# Designing a nanobody against a Hymenobacter TonB family protein

Target, a TonB family protein from Hymenobacter: MQQDSMRAALFWSKTPLLKRGIGQRFERKQLIPEDNTYFSYIARMISFPVEAMRAMTEGTVTMRLTIDAAGRVVDSKLVESTIPTGAAGEASMVQQAQCVLRQVRFEPSTGGSEEVLRVSYAVN

Starting nanobody, numbered sequentially along its chain: QVQLVESGGGLVQAGGSLRLSCAASGFTVSDNPMHWYRQAPGKEREWVAAIDPGRGTTHYADSVKGRFTISRDNAKNTVYLQMNSLKPEDTAVYYCNVPLYSFGLTLKQYWGQGTQVTVSA

A model of the two together, with the target as the first chain:
């Protein structure tokens, strides 16, 4: 956790700021080119946990992020997980998603906002 | 385009040896964790071995430790599985595997088509 958080923090200082609404644009298939670049940076910080790889555990973790006016993630909540309860690697998959998504930065705005982002671990 | 092509399978008597190859394209083998899995008829796919990116630390399932060796040739972008002291229980289709970024926030495992290993008593 601490080492992964430090690596994520260092990495994020060099990445572009996300545009708000990226979660809705993904779900509505309305991504703009910058969104794809941001997703690729974020996804490269998430590792498929070894325990999940070995057991072929898969699923989706959906997180709701609370973002302040400065663009910082100030809270995150697990909304939904389709990973089977008790499956090998489940805890690590959820923890990886939460840790990385809390390090994401958004463009400043006049007020706070929420984003819903979905991390998927697919075997096939 | 990501592609994994396994080769080197065949029929071998118990106690024999085989070397499997996995030629990879569309990504760099040494930058990614590479895995071997196997699947016997009527059974679920099971993990066999892995080689970490970078330094190449290796990992093995208990059932194959001491008999199988995973390795790679970075110049050929190829992963190998040296299988010694083969047993009938090792009979399976062997698959090469790599987890890579796909689209959105998706990490996806990519698989080759597999190569058949048959170990006769």

Every structure and binding outcome described here is computed, not measured.

## 1. Glycine 104 to serine

What happens on changing glycine 104 to serine in the binder's CDR3 loop?

Prediction: Binding is much less likely, by the model. Gly104 only grazes target Phe26, Phe39 and Ala43, and the serine candidate cannot be placed reliably. The loop may depend on glycine's backbone freedom, but no contacts are available to confirm this.

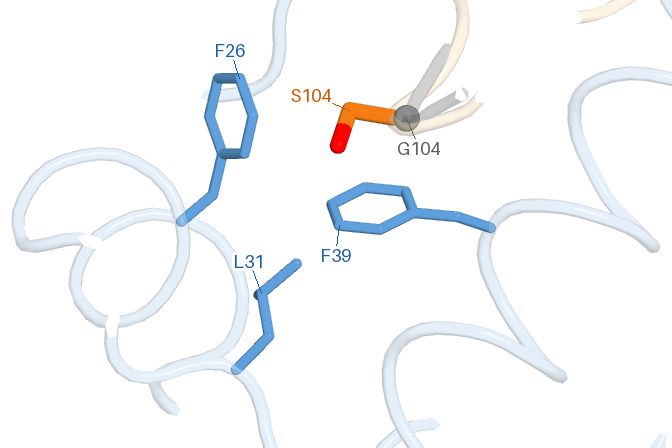
Glycine 104 to serine, with the old residue in gray, the new in orange, and target Phe26, Leu31 and Phe39 in blue. Dashes in these pictures mark polar contacts in a single prediction; the discussion ignores those that don't recur across predictions.

## 2. Leucine 107 to isoleucine

Does changing leucine 107 to isoleucine, its isomer, matter in CDR3?

Prediction: Predicted affinity is higher, and this candidate becomes the current lead. Ile107 keeps the packing against target Ile46 and Phe48 and the backbone hydrogen bonds to Ser120 and Ala122, while giving up Ser47 and Tyr121. Those contacts do not explain the gain. Perhaps isoleucine, branched next to the backbone, favors the extended shape that pairs with the target's strand.

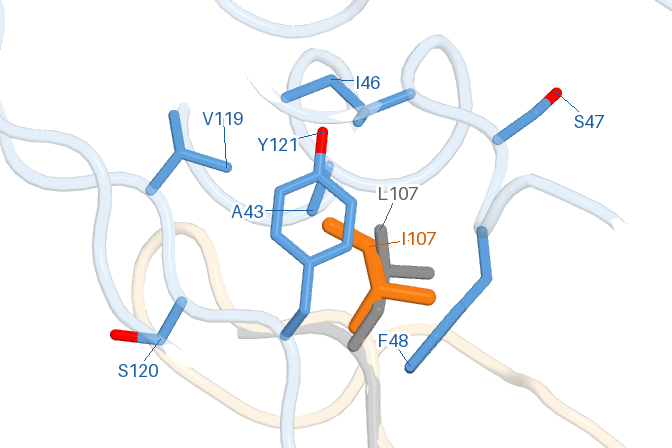
Leucine 107 to isoleucine, beside target Ile46, Phe48, Ser120 and Tyr121.

## 3. Positions 101, 103, 104 and 107

How does CDR3 respond to tyrosine 101 to tryptophan, phenylalanine 103 to glycine, glycine 104 to proline and isoleucine 107 to methionine together?

Prediction: The predicted effect is strongly negative. Trp101 trades tyrosine's contacts with target Ser40 and Arg44 for Ile42 and Ile46, and hydrogen bonds to the Ala43 backbone instead of Arg44. Gly103 releases target Phe26, which Pro104 now meets along with Phe39. Met107 exchanges target Ile46 for Ser47, and binder Leu105 loses target Ala43. No single replacement can be blamed.

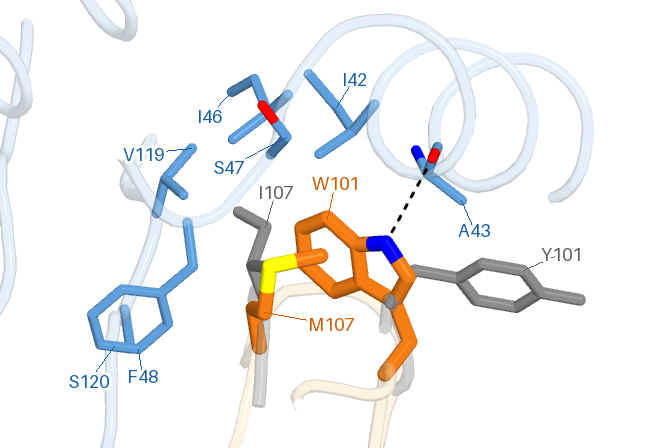
Isoleucine 107 to methionine and tyrosine 101 to tryptophan, with target Ile42, Ala43, Ile46 and Phe48.

## 4. Isoleucine 107 to proline

What follows from changing the binder's isoleucine 107 to proline?

Prediction: This is predicted to be highly deleterious. No dependable complex emerges. Ile107 pairs its backbone with target Ser120 and Ala122, and proline, lacking an amide hydrogen, probably disrupts that pairing.

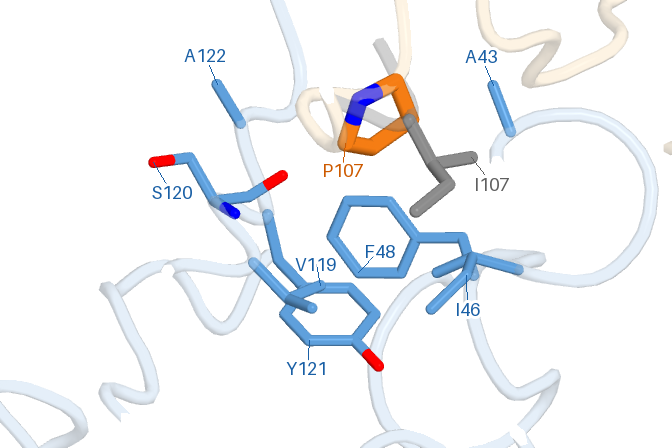
Isoleucine 107 to proline, near target Ile46, Phe48, Ser120 and Ala122.

## 5. Proline 33 to tryptophan

Over in CDR1, what does proline 33 to tryptophan do?

Prediction: It is predicted to diminish binding sharply. Pro33 has no lasting contact with the target, whereas Trp33 reaches target Val50. The added contact does not account for the loss, which may reflect a change in the loop's shape.

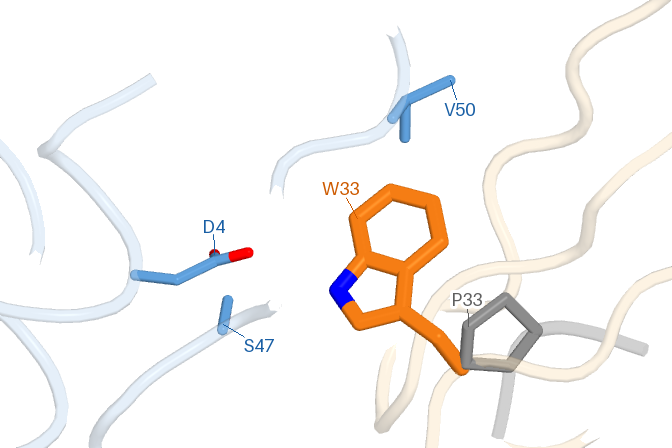
Proline 33 to tryptophan, with target Asp4, Ser47 and Val50.

## 6. Positions 105 and 109

What comes of pairing leucine 105 to isoleucine with glutamine 109 to glycine in CDR3?

Prediction: The pair is predicted to boost binding, and both replacements enter the current lead. Like leucine, Ile105 nestles against target Phe39, Ile42, Ala43, Leu117 and Val119 and bonds to the Ser120 backbone. Gly109 sheds glutamine's packing against target Phe48, Met53 and Val123 but retains the backbone bond to Ala122.

Elsewhere, binder Tyr37 gains packing against target Met53, and binder His59 against target Val50. Removing a side chain may let the nanobody settle differently, though neither replacement is tested alone.

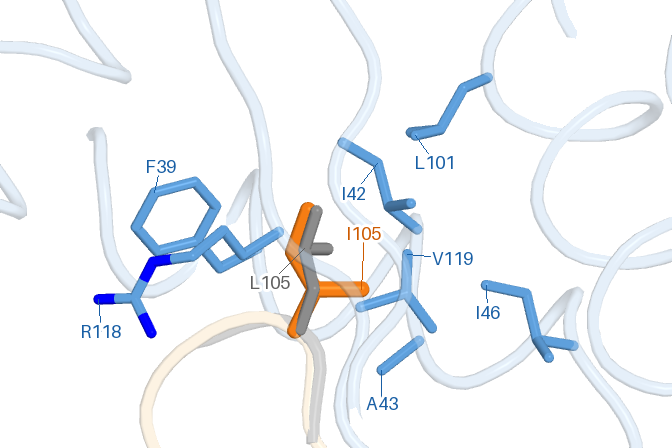
Leucine 105 to isoleucine, among target Phe39, Ile42, Ala43 and Val119.

## 7. Glycine 104 to glutamate

How does the current lead fare with glycine 104 to glutamate?

Prediction: Predicted affinity is lower. Glu104 rests against target Phe26 and Phe39, which glycine only brushes, but binder Phe103 loses target Phe26 and Leu31. The neighboring side chains may compete for this hydrophobic patch. Since the smaller serine caused a larger drop in the starting design, bulk alone seems a poor explanation.

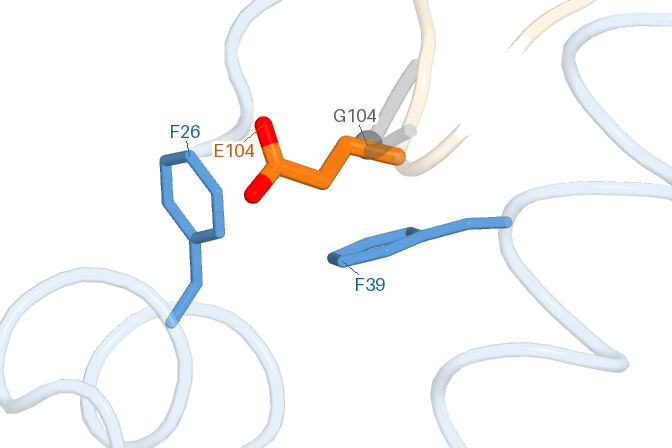
Glycine 104 to glutamate, next to target Phe26 and Phe39.

## 8. Positions 52, 101, 103 and 105

What if a candidate combines aspartate 52 to proline in CDR2 with tyrosine 101 to tryptophan, phenylalanine 103 to proline and isoleucine 105 to valine?

Prediction: By the model, it is far less likely to bind. In the current lead, Asp52 skims target Val50, Tyr101 and Ile105 lie against the target helix around Ala43, and Phe103 covers target Phe26 and Leu31. The candidate's placement is too uncertain for comparison, although the prolines could distort both loops.

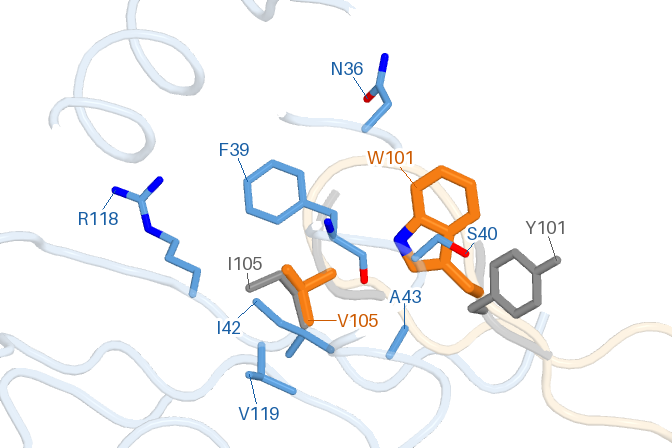
Isoleucine 105 to valine and tyrosine 101 to tryptophan, with target Phe39, Ser40, Ala43 and Val119.

## 9. Proline 99 to alanine

Near the base of CDR3, what is the effect of proline 99 to alanine?

Prediction: It is predicted to be neutral, so the current lead stays. Ala99 keeps target Phe48 but loses Met53, a residue that binder His35 and Tyr37 also release. In return, binder Tyr37 and Trp47 reach target Val50, and binder Glu44 forms a salt bridge with target Arg54. Gains and losses appear to cancel.

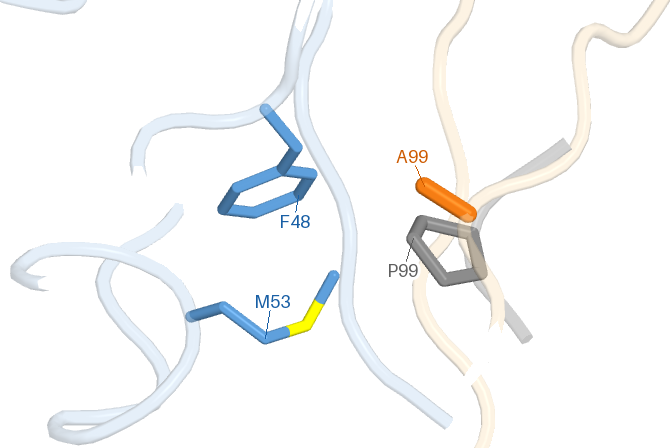
Proline 99 to alanine, beside target Phe48 and Met53.

## 10. Positions 52, 103, 105 and 107

Where do aspartate 52 to serine, phenylalanine 103 to glycine, isoleucine 105 to leucine and isoleucine 107 to proline take the binder?

Prediction: Predicted affinity is much lower. The model finds no trustworthy arrangement. Pro107 had the same result alone in an earlier lead, so broken pairing with target Ser120 and Ala122 is a plausible cause, though the other replacements may contribute.

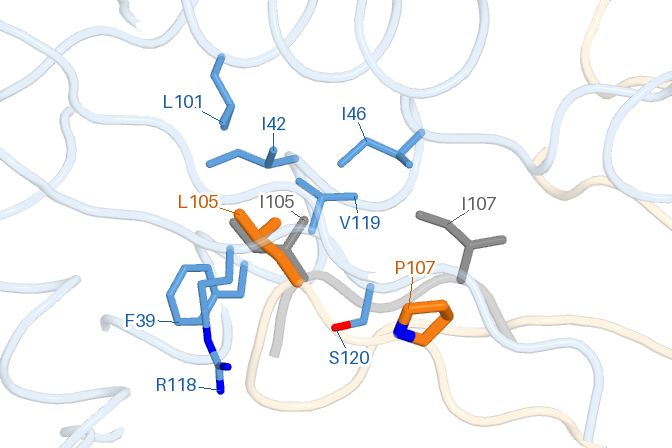
Isoleucine 105 to leucine and isoleucine 107 to proline, with target Phe39, Ile42, Ile46 and Ser120.

## 11. Tyrosine 101 to phenylalanine

Does changing the binder's tyrosine 101 to phenylalanine, which removes a hydroxyl, make a difference?

Prediction: The predicted effect is negative. The ring still lies against target Ala43 and Arg44 but no longer touches Ser40. This suggests that the hydroxyl suits the polar side of that helix.

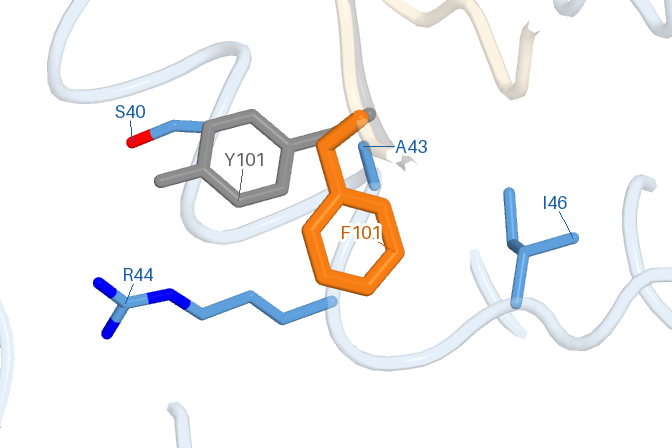
Tyrosine 101 to phenylalanine, near target Ser40, Ala43 and Arg44.

## 12. Isoleucine 107 to serine

What about isoleucine 107 to serine, putting a small polar residue in CDR3?

Prediction: Serine is predicted to diminish binding greatly. It could in principle keep the backbone bonds, yet no convincing complex forms. Isoleucine's hydrophobic packing against target Ile46, Phe48 and Tyr121 in the current lead therefore probably matters too.

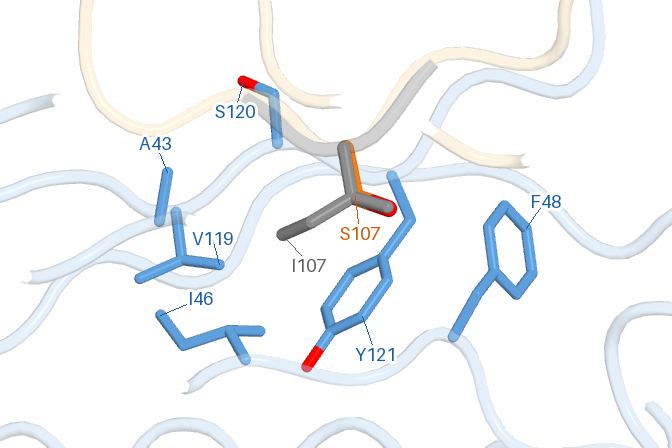
Isoleucine 107 to serine, among target Ile46, Phe48 and Tyr121.

## 13. Positions 35, 54, 104 and 106

How do histidine 35 to asparagine, glycine 54 to phenylalanine, glycine 104 to alanine and threonine 106 to asparagine, spread over all three CDRs, work together?

Prediction: The combination is predicted to be strongly deleterious. Asn35 retains target Met53, and Asn106 retains target Ser120. Phe54 picks up target Gln3 and Arg7, while Ala104 presses more fully against target Phe26 and Phe39. With contacts kept or added, the loss goes unexplained.

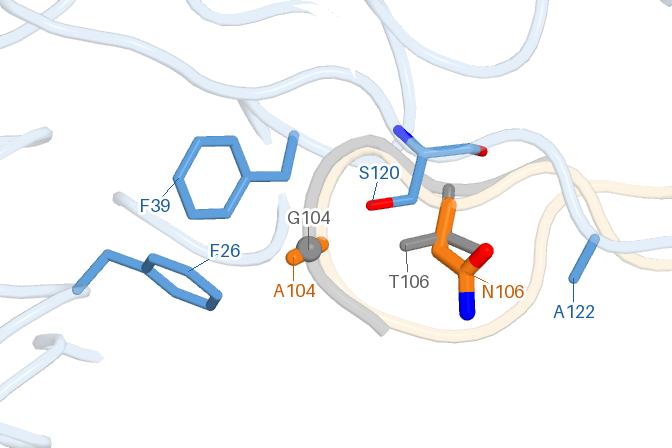
Glycine 104 to alanine and threonine 106 to asparagine, with target Phe26, Phe39, Ser120 and Ala122.

## 14. Positions 59 and 109

What results from histidine 59 to tryptophan in CDR2 plus glycine 109 to glutamate in CDR3?

Prediction: The model makes binding far less likely. His59 touches target Val50 and Gly109 bonds to the backbone of target Ala122, but their replacements cannot be positioned with any certainty. Either larger side chain might crowd the interface.

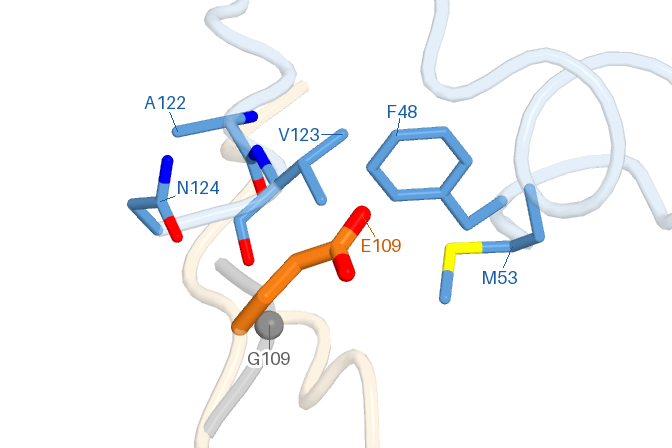
Glycine 109 to glutamate, overlaid on the earlier design's pose, with target Phe48, Met53, Ala122 and Val123.

## 15. Positions 99, 103, 104 and 105

What happens when CDR3 takes proline 99 to alanine, phenylalanine 103 to glycine, glycine 104 to glutamate and isoleucine 105 to leucine at once?

Prediction: The predicted effect is positive, and all four pass into the current lead. Gly103 gives up target Phe26 and Leu31, while Glu104 settles against target Phe26. Leu105 holds the same hydrophobic site and backbone bond, touching target Arg118 instead of Leu117.

Ala99 again keeps target Phe48 and loses Met53. Binder Tyr37 gains target Val50 and Arg54 but loses Met56 and its hydrogen bond to Met53. Binder His35 also leaves target Met53, and the salt bridge from binder Glu44 to target Arg54 reappears.

Alone, Ala99 is predicted to be neutral and Glu104 deleterious, so context matters. Glycine at 103 may supply the room or flexibility that Glu104 needs, but no candidate isolates that pair.

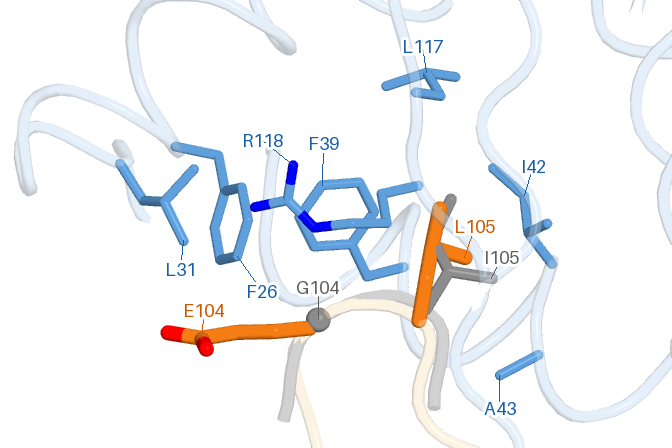
Isoleucine 105 to leucine and glycine 104 to glutamate, with target Phe26, Phe39, Ile42 and Arg118.

## 16. Valine 98 to tyrosine

At the start of CDR3, how does valine 98 to tyrosine fare?

Prediction: Predicted affinity is far lower, leaving the current lead unchanged. Val98 makes only glancing contact with target Met53, and the tyrosine candidate has no reliable docking position. The large ring may disturb the base of the loop.

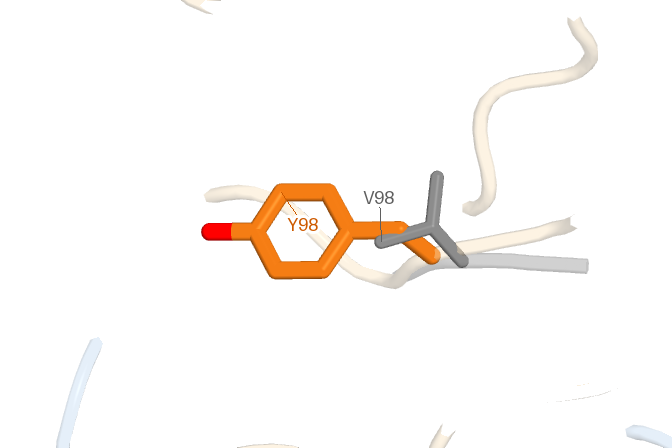
Valine 98 to tyrosine, with no target residue near enough to be drawn.

## The resulting design

The best design is candidate 15: QVQLVESGGGLVQAGGSLRLSCAASGFTVSDNPMHWYRQAPGKEREWVAAIDPGRGTTHYADSVKGRFTISRDNAKNTVYLQMNSLKPEDTAVYYCNVALYSGELTIKGYWGQGTQVTVSA

It carries proline 99 to alanine, phenylalanine 103 to glycine, glycine 104 to glutamate, leucine 107 to isoleucine and glutamine 109 to glycine, with position 105 back at leucine. Its predicted binding is far better than that of the start, and its interface is modelled with confidence.

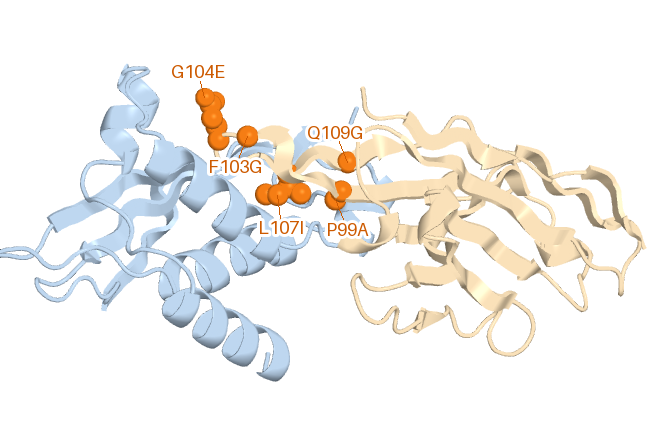
The whole final complex, with the target pale blue, the binder pale orange and side chains that differ from the start as orange spheres.

## What this target wants from a binder

The predictions favor a CDR3 whose backbone, at positions 105, 107 and 109, pairs with target Ser120, Ala122 and Asn124. Branched hydrophobic side chains anchor this stretch: leucine or isoleucine at 105 against target Phe39, Ile42, Ala43 and Val119, and isoleucine at 107 against target Ile46 and Phe48. Position 109 can do without a side chain, and 99 accepts proline or alanine.

Around that core, the model prefers tyrosine to phenylalanine at binder position 101, beside target Ser40. Framework Tyr37, Trp47 and Trp111 cover the target's Val50, Met53 and Met56, and binder Glu44 pairs with target Arg54, although no candidate varies these framework residues.

The predictions argue against proline or serine at binder position 107, tryptophan at 33, tyrosine at 98, and serine or glutamate introduced alone at 104. Every lead has glycine at either 103 or 104, so these two positions are probably best designed together.